# Nanobody design against a DUF5615 domain-containing protein

The target is a DUF5615 domain-containing protein from the Bacteroidota/Chlorobiota group.

Target sequence: MKIVADESVDYEIVTSLRKNDYIVLAIDELMKSADDERVLNFALQENSMLITEDKDFGELVYRLKKAHLGIVLIRLSGLDSKSKSEIVIKSFKENFEIMKNSFSVISPNLTRIKK

Starting nanobody, numbered sequentially along the chain: QVQLVESGGGPVEAGGSLRLSCAASGRTESIITYAWFRQAPGKEREFLSVLIVPLGKISIADSVKGRFTMSRDPAKITVYLQMNGLKPEDTAVYYCAAGSGGIRSEVGKLEAYGDWGQGTQVTVSS

Co-folded model of the target and the binder:
Amino acid sequence: MKIVADESVDYEIVTSLRKNDYIVLAIDELMKSADDERVLNFALQENSMLITEDKDFGELVYRLKKAHLGIVLIRLSGLDSKSKSEIVIKSFKENFEIMKNSFSVISPNLTRIKK
Amino acid sequence: QVQLVESGGGPVEAGGSLRLSCAASGRTESIITYAWFRQAPGKEREFLSVLIVPLGKISIADSVKGRFTMSRDPAKITVYLQMNGLKPEDTAVYYCAAGSGGIRSEVGKLEAYGDWGQGTQVTVSS
Repeated sequence: MKIVADESVDYEIVTSLRKNDYIVLAIDELMKSADDERVLNFALQENSMLITEDKDFGELVYRLKKAHLGIVLIRLSGLDSKSKSEIVIKSFKENFEIMKNSFSVISPNLTRIKK
Repeated sequence: QVQLVESGGGPVEAGGSLRLSCAASGRTESIITYAWFRQAPGKEREFLSVLIVPLGKISIADSVKGRFTMSRDPAKITVYLQMNGLKPEDTAVYYCAAGSGGIRSEVGKLEAYGDWGQGTQVTVSS
């Protein structure tokens, strides 16, 4: 399964995931200024889970029960890019399989996963 | 890891055509971009074309636009460079390249590509 990162995701997270053998499709590289619906549909098309740092996007997908293959909301504001990347990589190594088809929130001290 | 193998090079008369192939193997699901480059003797590698796989988007360098086209066969995991109207100045080693990382770097730069084929020689006689 691939990962789609929307424009809100710190690029250091994208590069760190790639260094850890995850396949990341970054919207910042592929389709500038894409709206949320286009990003979500692209993730479905590419058989990918979606990662975002945009709380409003992540919660809207969850609340409206939109189709997805997994949503990961990254809530690490206030941390530097290196710290964010380390936390995301650790969470992905521990939880990748259960994050599929789930709504997940990565916080500094835990990852919450809702099926 | 990705392996790339070019083929289809060789001698051709000016005004002729060749079709180059690049067969990809290994971790091919990681490939975001395919590109063609060439290197004439004593010159730097020159960008020719790129395919952005998830978008199906192809861009061709202005220097060869109208003569060269790029295509892909996803069933065979192969990309092609069709070269028409060949000139002696097209004589070069032609390289296939693949990128699995970001394309925030300019796609015409060598740094955008982590995997390269061995190259195939194209020689255009007058």

All structures and outcomes here come from predicting and comparing interfaces by computer, not from measurement.

## 1. Ile32Val and Gly102Leu

Binder Ile32, in CDR1, rests against target Leu25, while Gly102, in CDR3, grazes target Tyr11, Arg18 and Glu29. With both mutated, the modelled interface deteriorates sharply, and the starting design remains the parent.

The variant has no reliable pose. Valine may fall short of target Leu25, or leucine may crowd CDR3, but the effects cannot be separated.

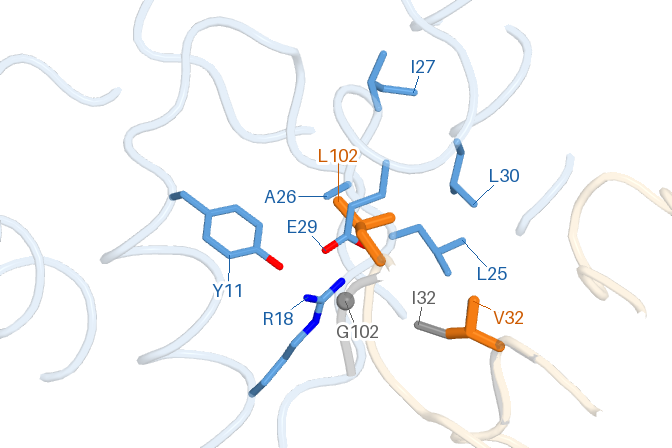
Gly102Leu and Ile32Val on the parent's pose, with old side chains gray, new ones orange and target residues, including Leu25 and Glu29, blue. Only one of the repeated predictions is pictured each time, with dashes for its possible hydrogen bonds; only those that persist from model to model count as bonds in the text.

## 2. Gly102Leu and Ile103Asp

The same leucine at the lightly contacting Gly102 now comes with aspartate in place of Ile103, which lies against target Glu29. This variant is predicted to bind far worse and is dropped.

Its contacts are uncertain. Aspartate could repel target Glu29, though the leucine may be just as responsible.

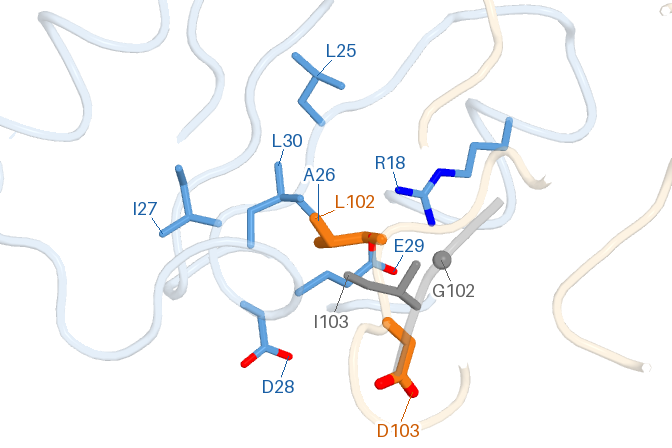
Gly102Leu and Ile103Asp on the parent's pose, near target Arg18, Asp28 and Glu29.

## 3. Glu29Tyr, Gly101Lys and Arg104Asn

The binder's own Glu29, in CDR1, touches target Ile23. In CDR3, Gly101 brushes target Arg18 and Glu29, and Arg104 lies on target Tyr11 while forming a salt bridge with target Asp28. The mutations are expected to reduce affinity greatly, so the parent stays.

No dependable pose emerges. Asparagine cannot keep the salt bridge, but that loss is not tested alone.

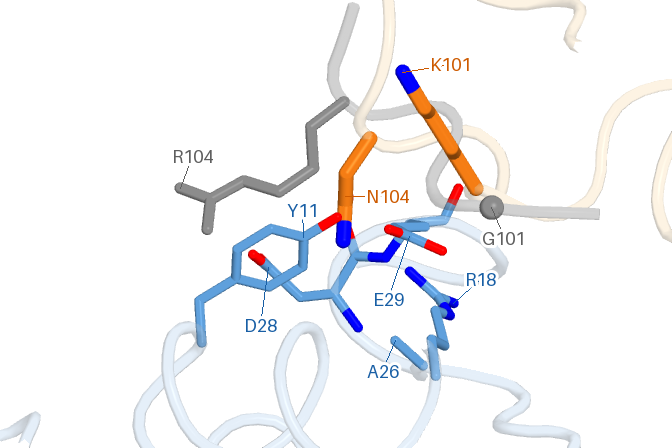
Arg104Asn and Gly101Lys on the parent's pose, near target Tyr11, Arg18 and Asp28.

## 4. Ser100Arg

Binder Ser100, in CDR3, makes only glancing contact with target Arg18. Arginine here is predicted to strengthen binding, and the variant becomes the parent.

Arg100 forms a salt bridge with target Asp21. The gain probably comes from a long, positive side chain reaching a carboxylate that serine could not.

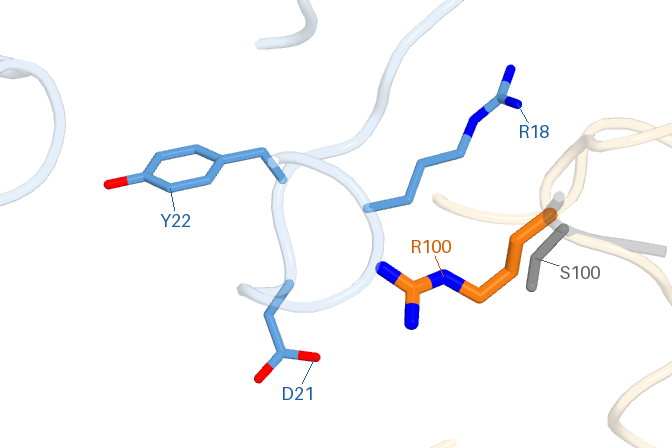
Ser100Arg with target Arg18, Asp21 and Tyr22.

## 5. Ser30Ile, Gly101Asn and Arg104Tyr

Ser30, in CDR1, sits against target Ile23. Gly101 skims target Arg18 and Glu29, and Arg104 meets target Tyr11 and Asp28. By the model, the variant is much less likely to bind, and it is set aside.

It cannot be placed with confidence. Added bulk at binder positions 30 and 101 and the lost charge at 104 are all possible causes.

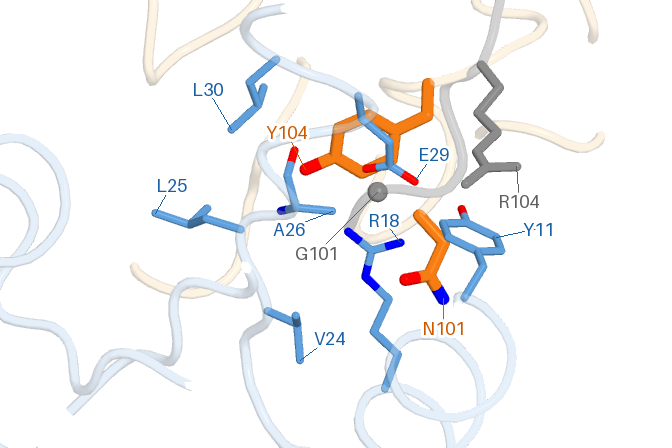
Arg104Tyr and Gly101Asn on the parent's pose, near target Tyr11, Arg18 and Glu29.

## 6. Arg27Lys

Arg27, in CDR1, hydrogen-bonds to the backbone of target Asp21 and leans on target Ile23. Lysine is predicted to weaken binding, so arginine stays.

Lys27 holds no steady contact with the target. Positive charge alone seems insufficient here, and arginine's longer reach and flat, hydrogen-bonding guanidinium group probably matter.

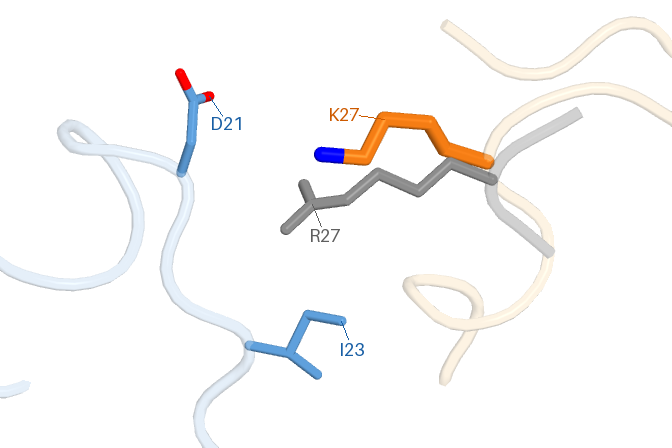
Arg27Lys with target Asp21 and Ile23.

## 7. Arg27Phe, Ser30Trp and Ile52Gly

Binder Arg27 and Ser30 both touch target Ile23, with Arg27 also bonding to the target's Asp21 backbone. Ile52, in CDR2, just reaches target Leu30. The modelled interface deteriorates severely, and the parent is kept.

The pose is unresolved. Phenylalanine cannot supply arginine's hydrogen bond, the aromatic rings may crowd each other, and glycine may loosen CDR2.

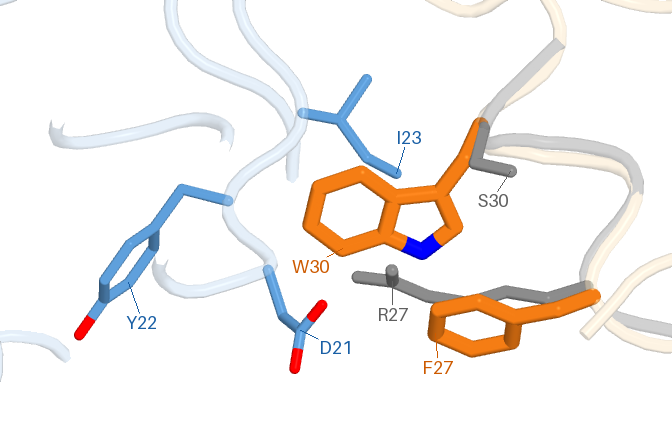
Ser30Trp and Arg27Phe on the parent's pose, near target Asp21, Tyr22 and Ile23.

## 8. Gly101Thr and Gly102Asp

Binder Gly101 lightly touches target Arg18 and Glu29, and in this parent the Gly102 backbone hydrogen-bonds to that glutamate. A large reduction in affinity is expected, and neither mutation is kept.

With no trustworthy pose, the cause is open. Aspartate may repel target Glu29, or branched threonine may strain the loop.

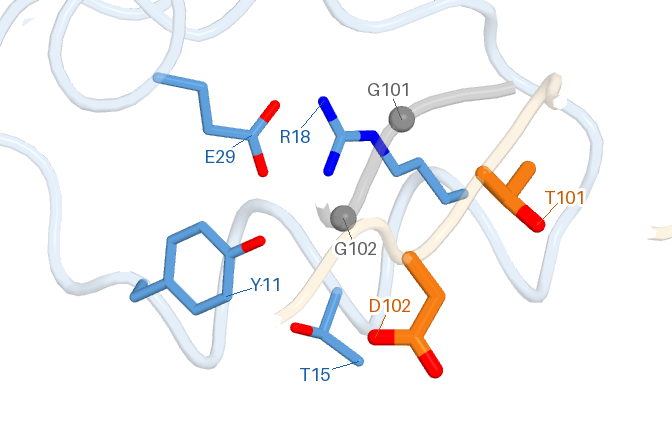
Gly102Asp and Gly101Thr on the parent's pose, near target Tyr11, Arg18 and Glu29.

## 9. Ser30Ala, Gly102Tyr and Ile103Thr

Binder Ser30 contacts target Ile23, while Gly102 bonds through its backbone to target Glu29 and Ile103 rests against that same residue. The combination is predicted to bind much worse and is discarded.

The model finds no convincing placement. Tyrosine may be too large for position 102, although the other mutations could contribute.

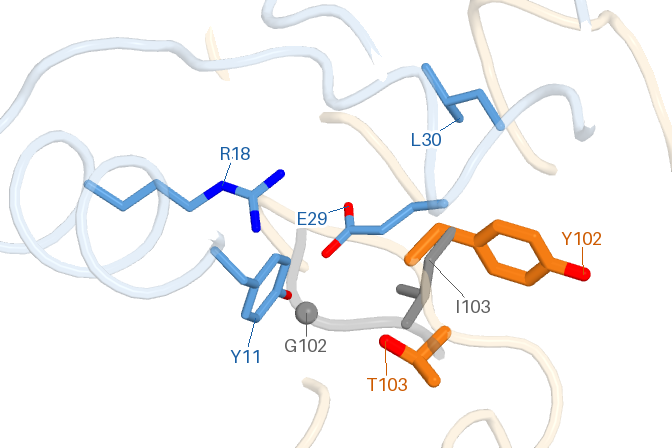
Gly102Tyr and Ile103Thr on the parent's pose, near target Tyr11, Arg18 and Glu29.

## 10. Arg27His and Pro54Ala

Binder Arg27 engages target Asp21 and Ile23, and Pro54, in CDR2, lies against target Phe42. Together the mutations are predicted to weaken binding greatly, leaving the parent in place.

New contacts cannot be assigned. Histidine may be too short for arginine's hydrogen bond, and alanine gives up proline's rigidity and some nonpolar surface.

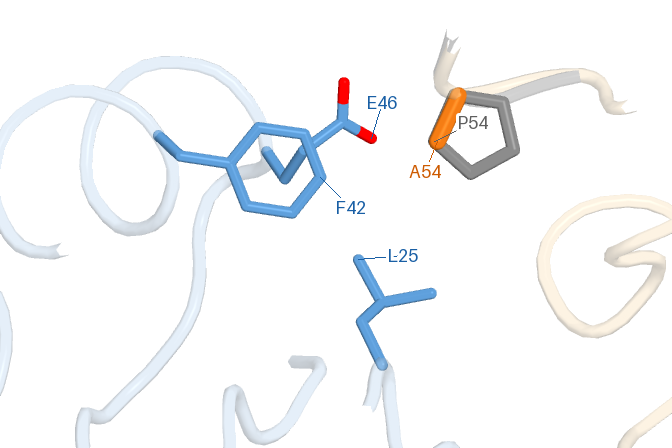
Pro54Ala on the parent's pose, near target Leu25, Phe42 and Glu46.

## 11. Ile103Val

Binder Ile103 rests on target Glu29, and valine shortens it by one carbon. Predicted binding is essentially unchanged, and the parent keeps isoleucine.

Val103 makes the same contact, suggesting that the extra carbon contributes little.

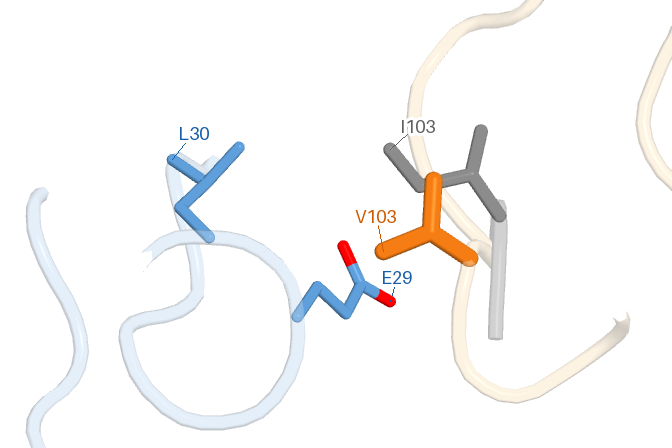
Ile103Val with target Glu29 and Leu30.

## 12. Pro54Ser, Arg100Lys and Gly102Phe

Binder Pro54 touches target Phe42, Arg100 pairs with target Asp21, and the Gly102 backbone bonds to target Glu29. The model makes this variant far less likely to bind, and it is not carried forward.

Its pose is too uncertain to interpret. Polar serine may suit the target's aromatic ring poorly, lysine may miss the salt bridge, or phenylalanine may crowd CDR3.

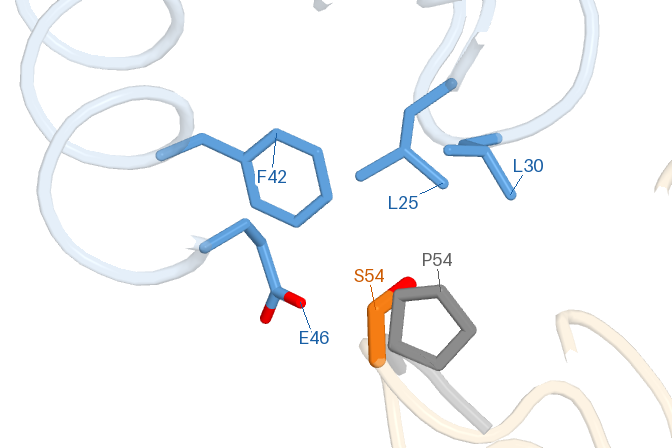
Pro54Ser with target Leu25, Leu30, Phe42 and Glu46.

## 13. Gly101Ser and Gly102Ala

Binder Gly101 grazes target Arg18 and Glu29, next to the backbone hydrogen bond from Gly102 to target Glu29. The modelled interface improves, and this variant becomes the parent.

Ser101 and Ala102 preserve those contacts, while binder Arg104 loses its salt bridge with target Asp28, so the contacts do not explain the gain. Small side chains may steady a flexible loop without crowding it, though neither mutation is isolated.

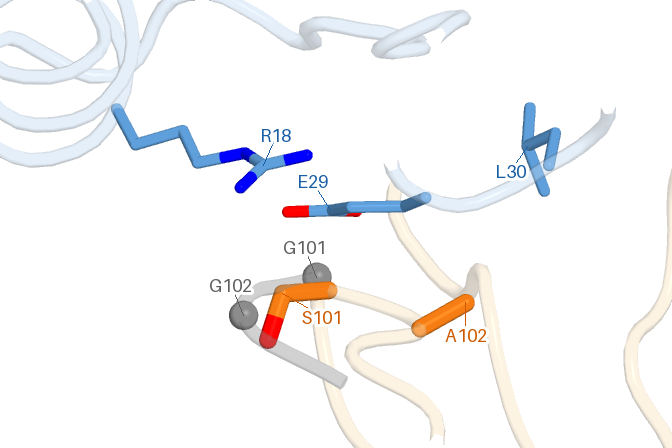
Gly102Ala and Gly101Ser near target Arg18, Glu29 and Leu30, with the old binder laid onto the new pose.

## 14. Arg27His, Ile32Tyr and Arg100Gln

Binder Arg27 meets target Asp21 and Ile23, Ile32 sits on target Leu25, and the Arg100 backbone now hydrogen-bonds to target Arg18. Affinity is expected to fall steeply, so the parent stands.

No reliable pose is found. Removing both arginines may cost polar contacts around target Asp21, and tyrosine may not fit where isoleucine did.

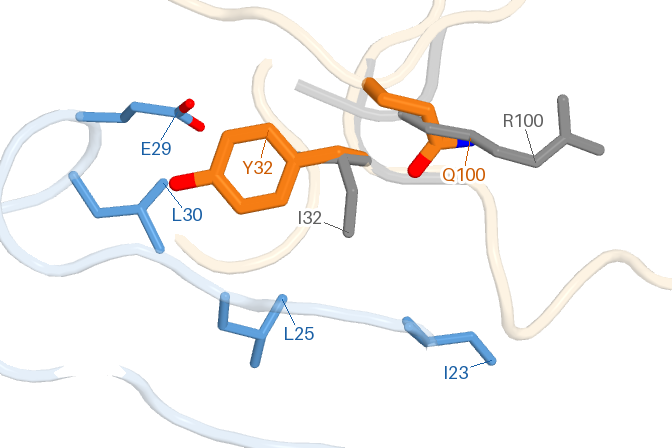
Ile32Tyr and Arg100Gln on the parent's pose, near target Ile23, Leu25 and Glu29.

## 15. Ile103Val

Ile103 still touches target Glu29, and valine is now tried in the loop carrying Ser101 and Ala102. The variant is predicted to bind about as well as the parent and is not adopted.

The contact again survives, so either branched side chain appears adequate.

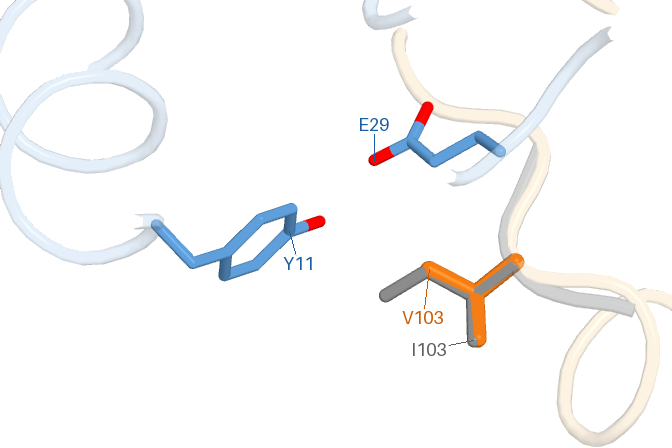
Ile103Val with target Tyr11 and Glu29.

## 16. Ser30Phe

Binder Ser30, a small residue against target Ile23, is replaced by an aromatic one. The variant is predicted to bind worse, and serine stays.

Phe30 touches target Asp21 and Ile23. Binder Arg27 gains a salt bridge with target Asp21 but loses its hydrogen bond to that residue's backbone and its contact with target Ile23. Binder Ile32 also comes off target Leu25. The ring seems to make room for itself at its neighbours' expense.

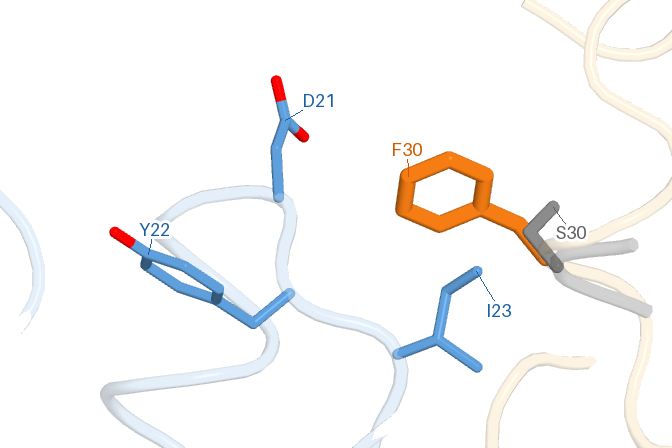
Ser30Phe with target Asp21, Tyr22 and Ile23.

## 17. Ser30Ala, Ile103Lys and Leu110Pro

Binder Ser30 contacts target Ile23 and Ile103 contacts target Glu29, while Leu110, in CDR3, has no consistent partner on the target. The mutations are expected to enhance affinity, and all are kept.

Ala30 stays against target Ile23, Lys103 lies along target Tyr11 as well as Glu29, and Pro110 still makes no lasting contact. Binder Ser101 gains hydrogen bonds to target Arg18 and Glu29. Lysine's long chain and positive tip plausibly suit this aromatic and acidic patch, and proline may stiffen the loop, but no single mutation can be credited.

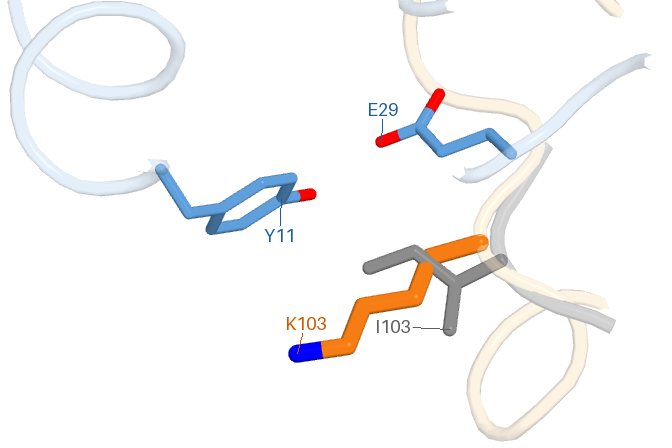
Ile103Lys with target Tyr11 and Glu29.

## The best design and what the target wants

Variant 17 is the best overall and is predicted to bind far better than the start. It carries Ser30Ala, Ser100Arg, Gly101Ser, Gly102Ala, Ile103Lys and Leu110Pro.

Final sequence: QVQLVESGGGPVEAGGSLRLSCAASGRTEAIITYAWFRQAPGKEREFLSVLIVPLGKISIADSVKGRFTMSRDPAKITVYLQMNGLKPEDTAVYYCAAGRSAKRSEVGKPEAYGDWGQGTQVTVSS

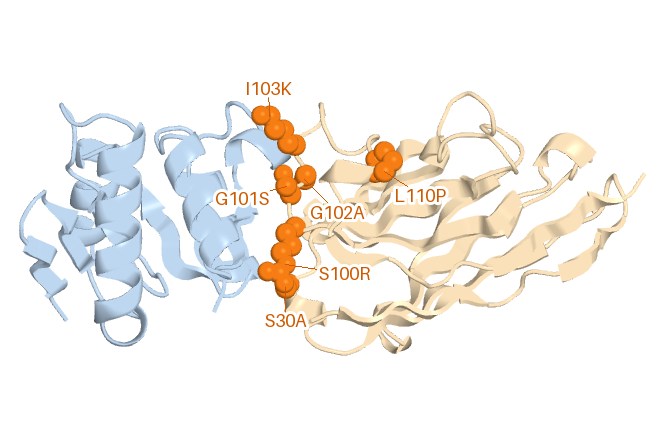
The whole final complex, with the target pale blue, the binder pale orange and side chains that differ from the start as orange spheres.

In CDR1, the predictions favor arginine at 27, reaching the target's Asp21 backbone and Ile23, with a small residue beside it at 30. Nonpolar Ile32, Pro54 and Leu55 of the binder cover target Leu25, Phe42 and Leu30, respectively, though none is tested alone.

In CDR3, they favor arginine at 100 to pair with target Asp21, and small residues at 101 and 102 that allow hydrogen bonds to target Arg18 and Glu29. Position 103 accepts isoleucine or valine against target Glu29, and lysine in the best combination. The salt bridge from binder Arg104 appears dispensable.

The predictions argue against lysine at binder position 27 and phenylalanine at 30. Every variant with a bulky or acidic residue at 102, or anything larger than serine at 101, is also predicted to bind far worse, although each carries other mutations too.